The target was a toxin-like protein from Paenibacillus larvae, and the sequence used may represent a single domain of it. The site was a surface of β-strands and adjoining loops, where exposed hydrophobic side chains lay among charged and polar ones.

Target sequence: MGEKLGSLTIEKGQGPDSENVLSISEFGGICQEWIKVLPETNYKVELSVKQDADDGSEVTIASKNGKELGKLAIKEKESNGEFKTYTFHFHSGQNTEVGLYFVYLASSGTKHPMNVTNFKITRR

Starting binder, a nanobody (VHH): QVQLVESGGGLVQAGGSLRLSCAASGSSFTFNYMGWYRQAPGKERELVAAINPDDGTTYYADSVKGRFTISRDNAKNTVYLQMNSLKPEDTAVYYCAALSYQGIKTYWGQGTQVTVSS

Folding the sequences together gives this model.
């Protein structure tokens, strides 16, 4: 069986503008808990993803109770291995903290990891 | 302890159908993803299909799109894989997998053999 958590590496300088890149290569993911937010506020989430497998991946913002507040689903593989910028939005509701979850539904031992860089959350 | 138990595998002729089931037990929380992976002899394990039980979002490998359907029964904590138009290249051990956001934990079943004869 694969690992209980996906493999995580930091690829220094490998992003579109030589940023560090978070690379996830197995079924699982990584999270950042907890990110402070203002209640009753709209936010924009922006990130760059490179993934050229036909596996699924998701980026999710959720409350402490696991309620999904916003999600980006990447269901199609990206041809030619280039980073692509994605955006989505969420409303914080009554929450003052949220979790950020990167989930990669890839096969164990995949040759085509999910690579993430340039992550931003901005108030709208 | 979380346990995932697969059933429904077996031998079937090409063009036939099978329905796999994966029942989850031993947890008081719902999973954020459940799904199926498969591994044929000498090959790497690959994603087949996954579902978010909460909102119904589904994912499929290109090789099975249009032939396989993943679904869920939340009351039974069970996911299903309906496999139609089976081909010999679908022969593999099929594993149920689940993921929880709490601590990004993954869970795997023991596997069920699917054999498709020509």
């Amino acid at each position: 069986m694969g690992e209980k958590l996906g493999s995580l590496t930091i690829e220094k300088g490998q992003g579109p503008d030589s940023e560090n890149v978070l690379s996830i290569s197995e079924f699982g993911g990584i999270c950042q808990e907890w990110i402070k937010v203002l209640p009753e506020t709209n936010y924009k989430v922006e990130l760059s993803v490179k993934q050229d497998a036909d596996d699924g991946s998701e980026v999710t913002i959720a409350s402490k109770n696991g309620k999904e507040l916003g999600k980006l689903a990447i269901k199609e593989k990206e041809s030619n291995g280039e980073f692509k910028t994605y955006t989505f939005h969420f409303h914080s509701g009554q929450n003052t903290e949220v979790g950020l979850y990167f989930v990669y539904l890839a096969s164990s031992g995949t040759k085509h990891p999910m690579n993430v860089t340039n992550f931003k959350i901005t108030r709208r | 302890q979380v346990q995932l138990v697969e059933s429904g595998g077996g031998l079937v002729q090409a063009g036939g159908s099978l329905r796999l089931s994966c029942a989850a037990s031993g947890s008081s929380f719902t999973f954020n993803y459940m799904g199926w992976y498969r591994q044929a002899p000498g090959k790497e394990r690959e994603l087949v299909a996954a579902i978010n039980p909460d909102d119904g979002t589904t994912y499929y490998a290109d090789s099975v799109k249009g032939r396989f359907t993943i679904s869920r029964d939340n009351a039974k904590n069970t996911v299903y894989l309906q496999m139609n138009s089976l081909k010999p290249e679908d022969t593999a051990v099929y594993y149920c997998a689940a993921l929880s956001y709490q601590g990004i934990k993954t869970y795997w079943g023991q596997g069920t053999q699917v054999t498709v004869s020509s």

Residues are numbered sequentially along each chain, not by an antibody scheme. Nothing was measured in the laboratory: every structure was computed, and every effect was judged from the predicted interface.

In the starting complex, target F27 was surrounded by binder Y37, A97, L99, T106 and W108. Binder Y33 lay against target V103 and L105 and, like binder Y59, hydrogen-bonded to target E58, while binder D55 formed a salt bridge with target K71. Each mutant was made from the best design so far, called the parent, and compared with it.

## Mutant 1: K105R

K105R, in CDR3, was predicted to strengthen binding. The lysine had only grazed target L5, and the arginine made no stable contact. Nearby, binder Q102 gained a hydrogen bond to the backbone of target K64, and the backbone of binder G103 gained one to target E33, although some other contacts were lost. The benefit may therefore have come indirectly, from the way the loop settled. K105R was carried forward.

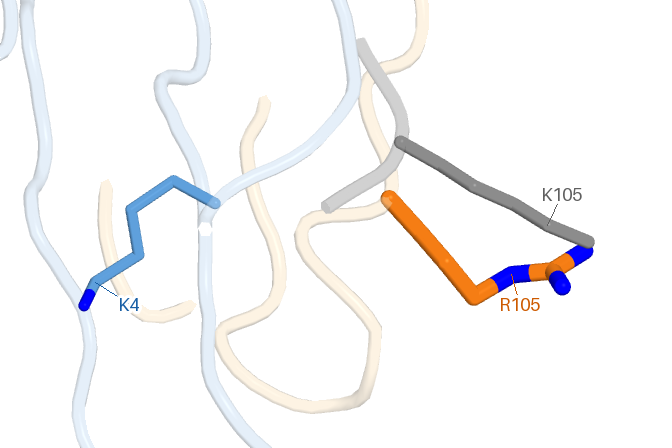
K105R beside target K4, with the old side chain in gray, the new one in orange and the target in blue. Only one of the repeated predictions is pictured each time, with dashes for its possible hydrogen bonds; a bond that most other predictions lack is treated as absent in the text.

## Mutant 2: Q102L

The CDR3 substitution Q102L was predicted to weaken binding. Leucine packed against target A62 and Y101 but could not reproduce the glutamine's hydrogen bond to the backbone of target K64. The binder also shifted, losing the salt bridge to target K71 and backbone hydrogen bonds to target S107. The new hydrophobic contact apparently did not repay these losses.

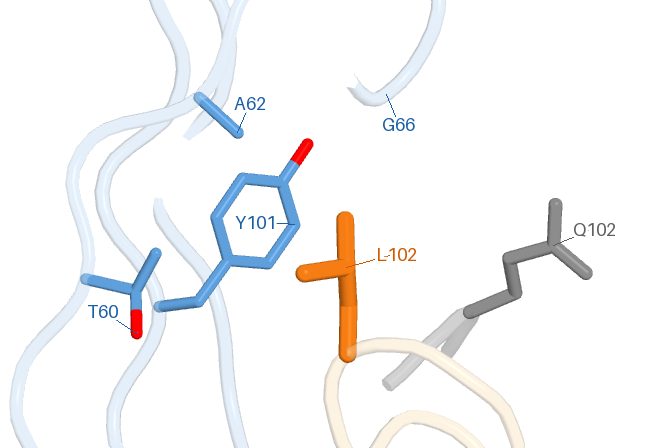
Q102L with target T60, A62, G66 and Y101, the parent superimposed on the new pose.

## Mutant 3: T106Q

T106Q, also in CDR3, was predicted to be deleterious. Threonine had rested against target F27. Glutamine kept that contact, packed against target K4 and added hydrogen bonds to the target backbone at K4, L5 and F27. Elsewhere, binder Y37 lost its packing against target L105 and binder E46 its backbone hydrogen bond to target S107, which may have outweighed the local gains.

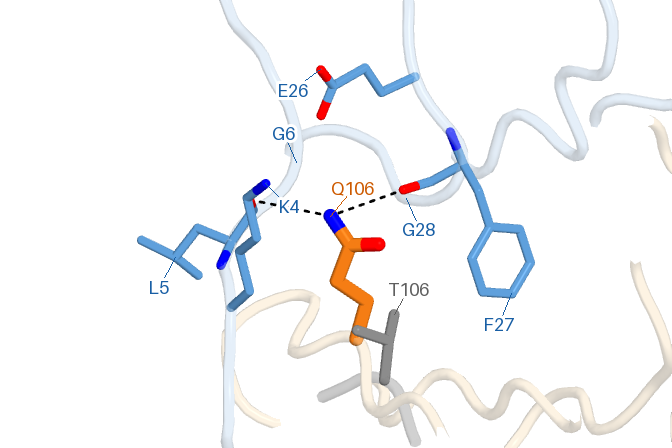
T106Q among target K4, L5, E26 and F27.

## Mutant 4: T106R

Arginine at the same position, T106R, was predicted to be neutral. It preserved the packing against target F27 and formed salt bridges with target E3 and E26, but the binder's hydrogen bonds to target K64 and S107 from Q102 and E46 disappeared. Gains and losses may have cancelled, particularly as exposed charges are already well satisfied by water. The parent was retained.

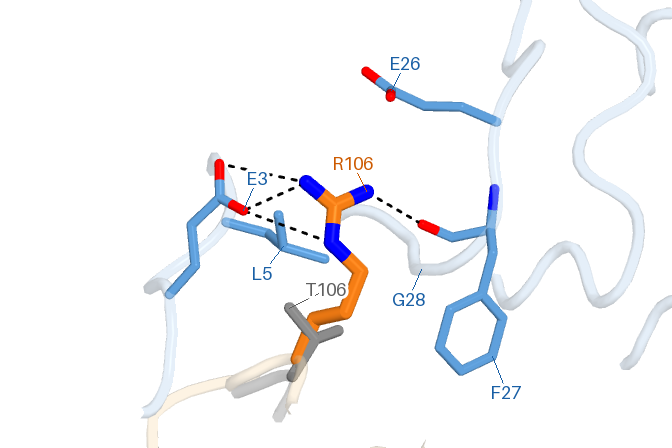
T106R with target E3, L5, E26 and F27.

## Mutant 5: A97I

The A97I mutant, altered at the base of CDR3, was predicted to bind more weakly. Both side chains touched target F27, but with isoleucine present, binder Y37 lost its packing and its hydrogen bond at target L105, while binder L47 gained contact there. The larger, branched residue probably disturbed the neighboring framework contacts.

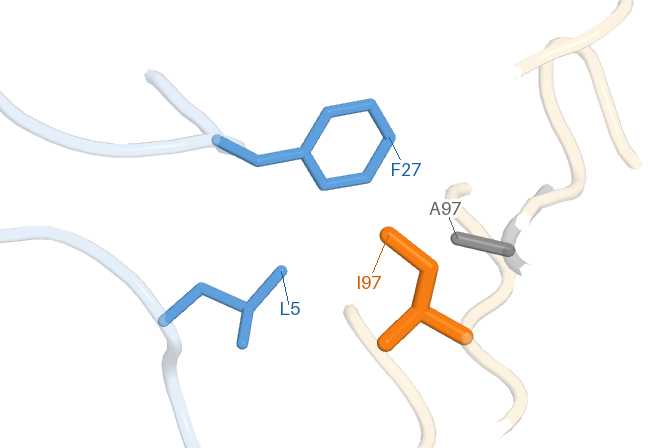
A97I next to target L5 and F27.

## Mutant 6: Y33F

In CDR1, Y33F was predicted to boost binding. Removing the hydroxyl eliminated a hydrogen bond to target E58, but the ring still lay against target E58, V103 and L105. Binder N52 now hydrogen-bonded to target E58, and framework contacts rearranged, with binder E44 reaching target S108. The hydroxyl was apparently dispensable when another donor could serve the carboxylate. This mutant became the parent.

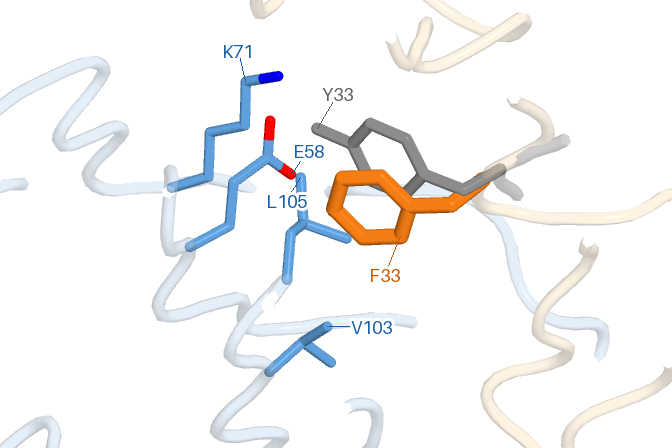
Y33F with target E58, K71, V103 and L105.

## Mutant 7: T106H

T106H was predicted to diminish binding. Histidine packed against target F27 as threonine had, and other CDR3 residues gained contacts with target E58 and L5. The contacts did not explain the decline.

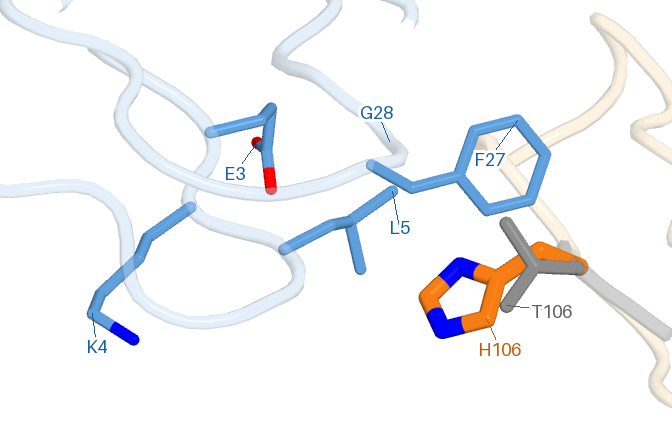
T106H near target E3, K4, L5 and F27.

## Mutant 8: Y101V

The binder substitution Y101V, in CDR3, was predicted to be damaging. The tyrosine had hydrogen-bonded to target T60 and E68 and spread across target T60, A62, Y101 and V103. Valine reached only the target's own Y101, and binder N52 and D54 lost contact with target E68. A short aliphatic group seemingly could not replace a large ring with a polar tip on this mixed surface.

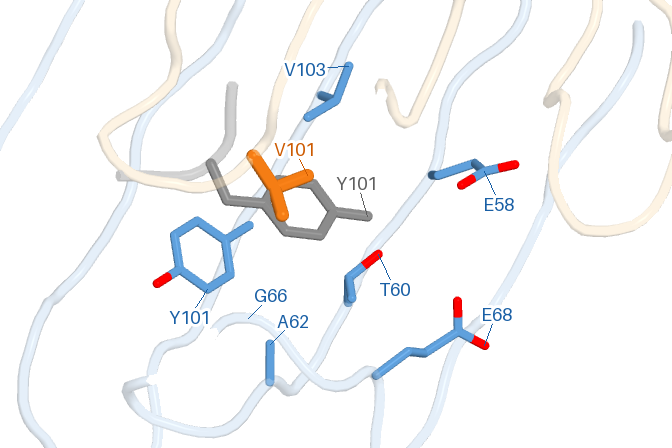
Binder Y101V facing target T60, A62, E68, Y101 and V103.

## Mutant 9: T58L

T58L, in CDR2, was predicted to be tolerated, leaving binding about the same. Threonine and leucine each only brushed target K75, suggesting that this side chain contributed little. The substitution was not kept.

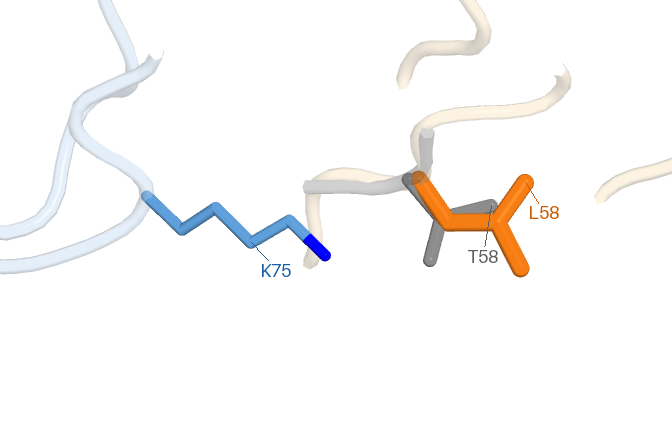
T58L beside target K75.

## Mutant 10: A50N

Another CDR2 substitution, A50N, was predicted to weaken binding. Alanine had made marginal contact with target L105, and asparagine made similarly slight contact with target F27 and L105. Binder E44 and R45 lost their hydrogen bonds to target S108. A larger, polar amide may have been a poor neighbor for these hydrophobic residues.

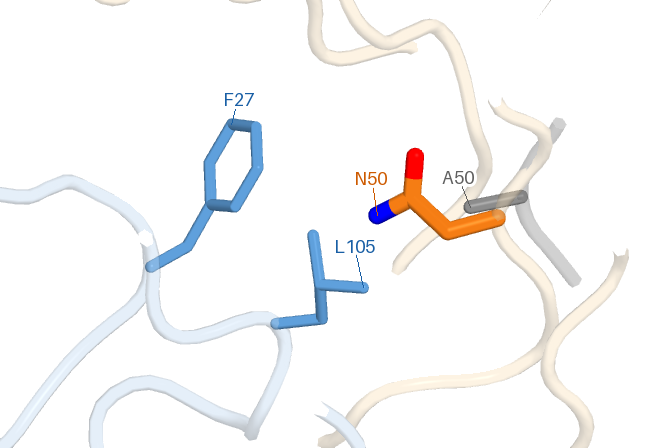
A50N with target F27 and L105.

## Mutant 11: T106S

The T106S mutant was predicted to bind more weakly. Serine still touched target F27, and binder Y37 gained a hydrogen bond to the backbone of target A106, so no lost contact accounted for the result. Threonine's β-branch may have helped to hold this part of CDR3 in shape.

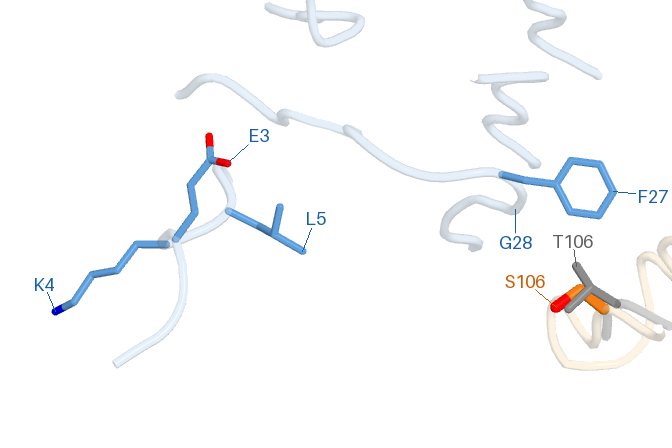
T106S among target E3, K4, L5 and F27.

## Mutant 12: D55E

The binder substitution D55E, in CDR2, was predicted to be severely damaging. Aspartate had paired with target K71 while lying close to the like charge of target E68. The mutant could not be placed reliably on the target, so its contacts were unknown. One possibility is that the extra methylene group upset a close balance of attraction and repulsion.

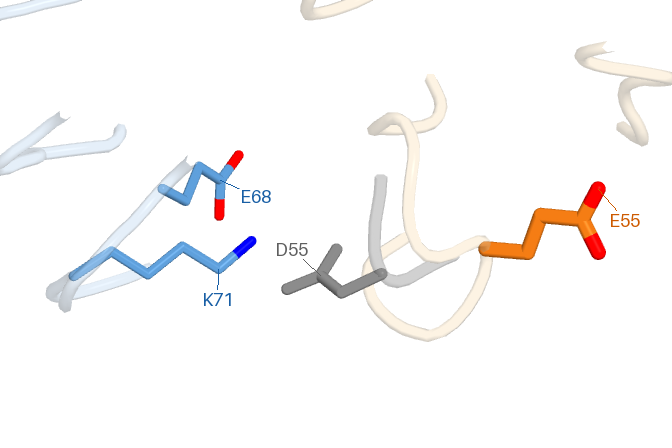
Binder D55E with target E68 and K71, the mutant superimposed on the parent's pose.

## Mutant 13: T57S

T57S, in the same loop, was predicted to diminish binding. Serine preserved the hydrogen bond to target K71 but lost the packing against target K75. This suggested a role for threonine's methyl group, which can rest against the aliphatic stem of a lysine.

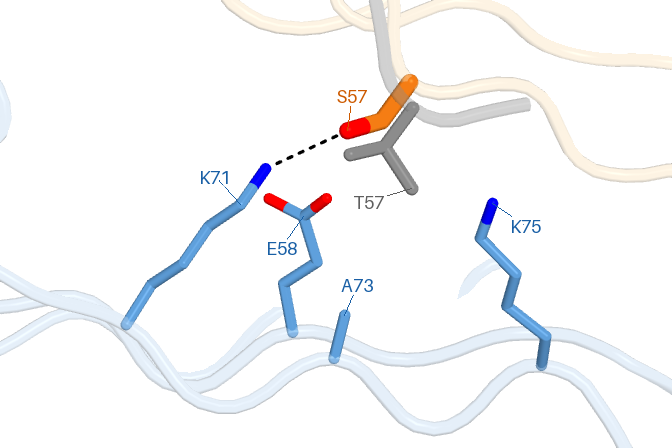
T57S with target E58, K71, A73 and K75.

## Mutant 14: N32L

The CDR1 substitution N32L was predicted to be deleterious. Asparagine had scarcely reached target G66, whereas leucine packed against target Y101. However, binder Y101 lost its hydrogen bond to target T60, as did binder E44 to target S108. The added packing may have come at the expense of more useful contacts.

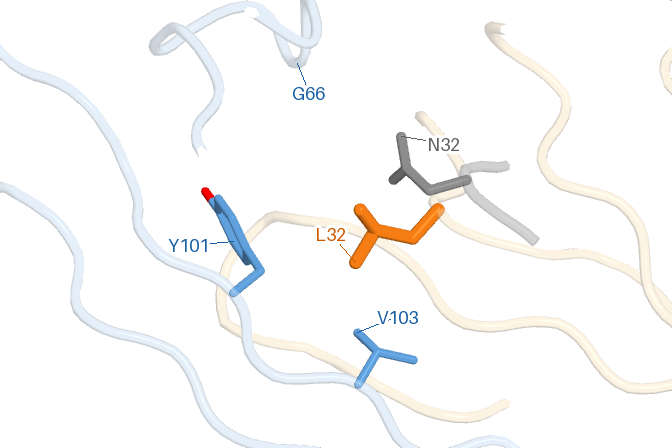
N32L near target G66, Y101 and V103.

## Mutant 15: I104Q

The CDR3 substitution I104Q was predicted to be beneficial. Isoleucine had lain against target G28 through C31 and target Y101. Glutamine kept contact with target C31, hydrogen-bonded to target E33 and paired its backbone with that of target L5. Binder R105 now engaged target G2 and K4, and binder Q102 met target N65, although hydrogen bonds to target E68 and S108 were lost. The amide appeared to suit the acidic neighbor and to let CDR3 settle along the target's N-terminal segment. I104Q was carried forward.

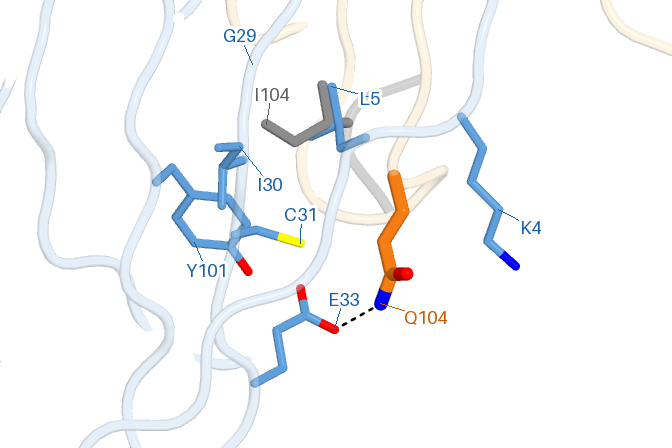
I104Q with target L5, C31, E33 and Y101.

## Mutant 16: T57L

T57L, in CDR2, was predicted to weaken binding. Threonine had packed against target K75, whereas leucine only skimmed target E58, K71 and A73. Binder T106 also lost a hydrogen bond to the backbone of target E3. Both a smaller and a larger residue had now forfeited the contact with target K75, suggesting that threonine's shape mattered.

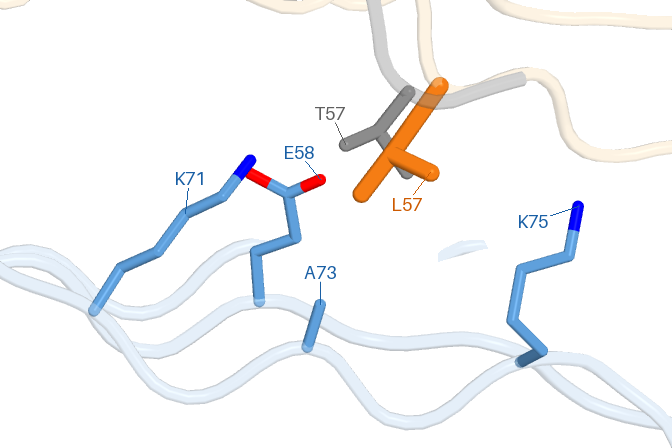
T57L among target E58, K71, A73 and K75.

## Mutant 17: T106R

In a parent that now carried Y33F + I104Q + K105R, T106R was predicted to diminish binding. Arginine again formed salt bridges with target E3 and E26 and packed against target F27. Here, however, threonine already paired its backbone with target E3, and its side chain made a further hydrogen bond to that residue's backbone, which arginine gave up. A substitution earlier predicted to be neutral thus probably had less to add and more to lose. The parent was retained.

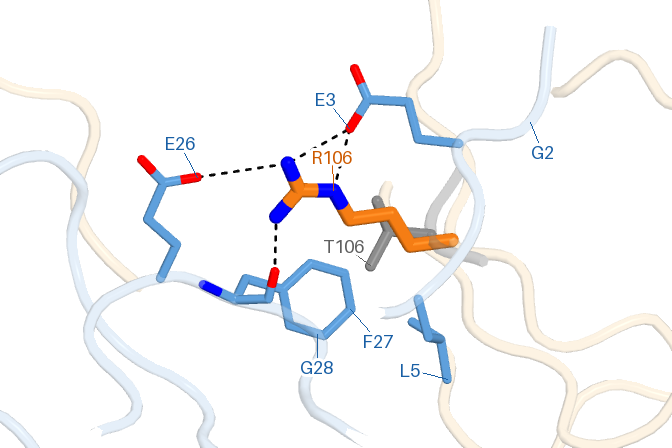
T106R with target G2, E3, E26 and F27.

## The resulting design

The best design was Y33F + I104Q + K105R, which was predicted to bind far more tightly than the starting nanobody and had a confidently modelled interface.

Final sequence: QVQLVESGGGLVQAGGSLRLSCAASGSSFTFNFMGWYRQAPGKERELVAAINPDDGTTYYADSVKGRFTISRDNAKNTVYLQMNSLKPEDTAVYYCAALSYQGQRTYWGQGTQVTVSS

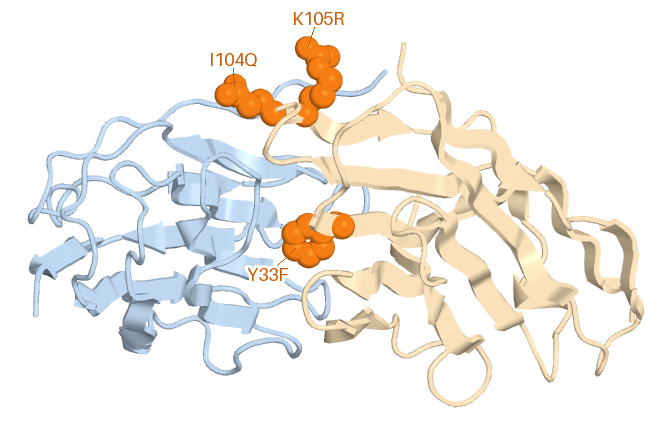
The final complex, with the target in pale blue, the binder in pale orange and the side chains of Y33F + I104Q + K105R as orange spheres.

The predictions favored a hydrophobic center, with binder Y37, A97, L99, T106 and W108 around target F27, and binder F33 against target V103 and L105. Binder position 33 did better without its hydroxyl, whereas position 101 did better with tyrosine than with valine. Alanine was preferred to the larger residues tried at binder positions 50 and 97.

Around this center, the predictions favored polar side chains of suitable reach: binder N52 and Y59 at target E58, binder D55 at target K71, and binder Q104 at target E33. Arginine was preferred to lysine at binder position 105, and compact, β-branched threonine was never bettered at positions 57 and 106. The changes to avoid, by these predictions, were lengthening binder D55 above all, putting leucine at binder positions 32, 57 or 102, and adding local contacts at the cost of established ones elsewhere.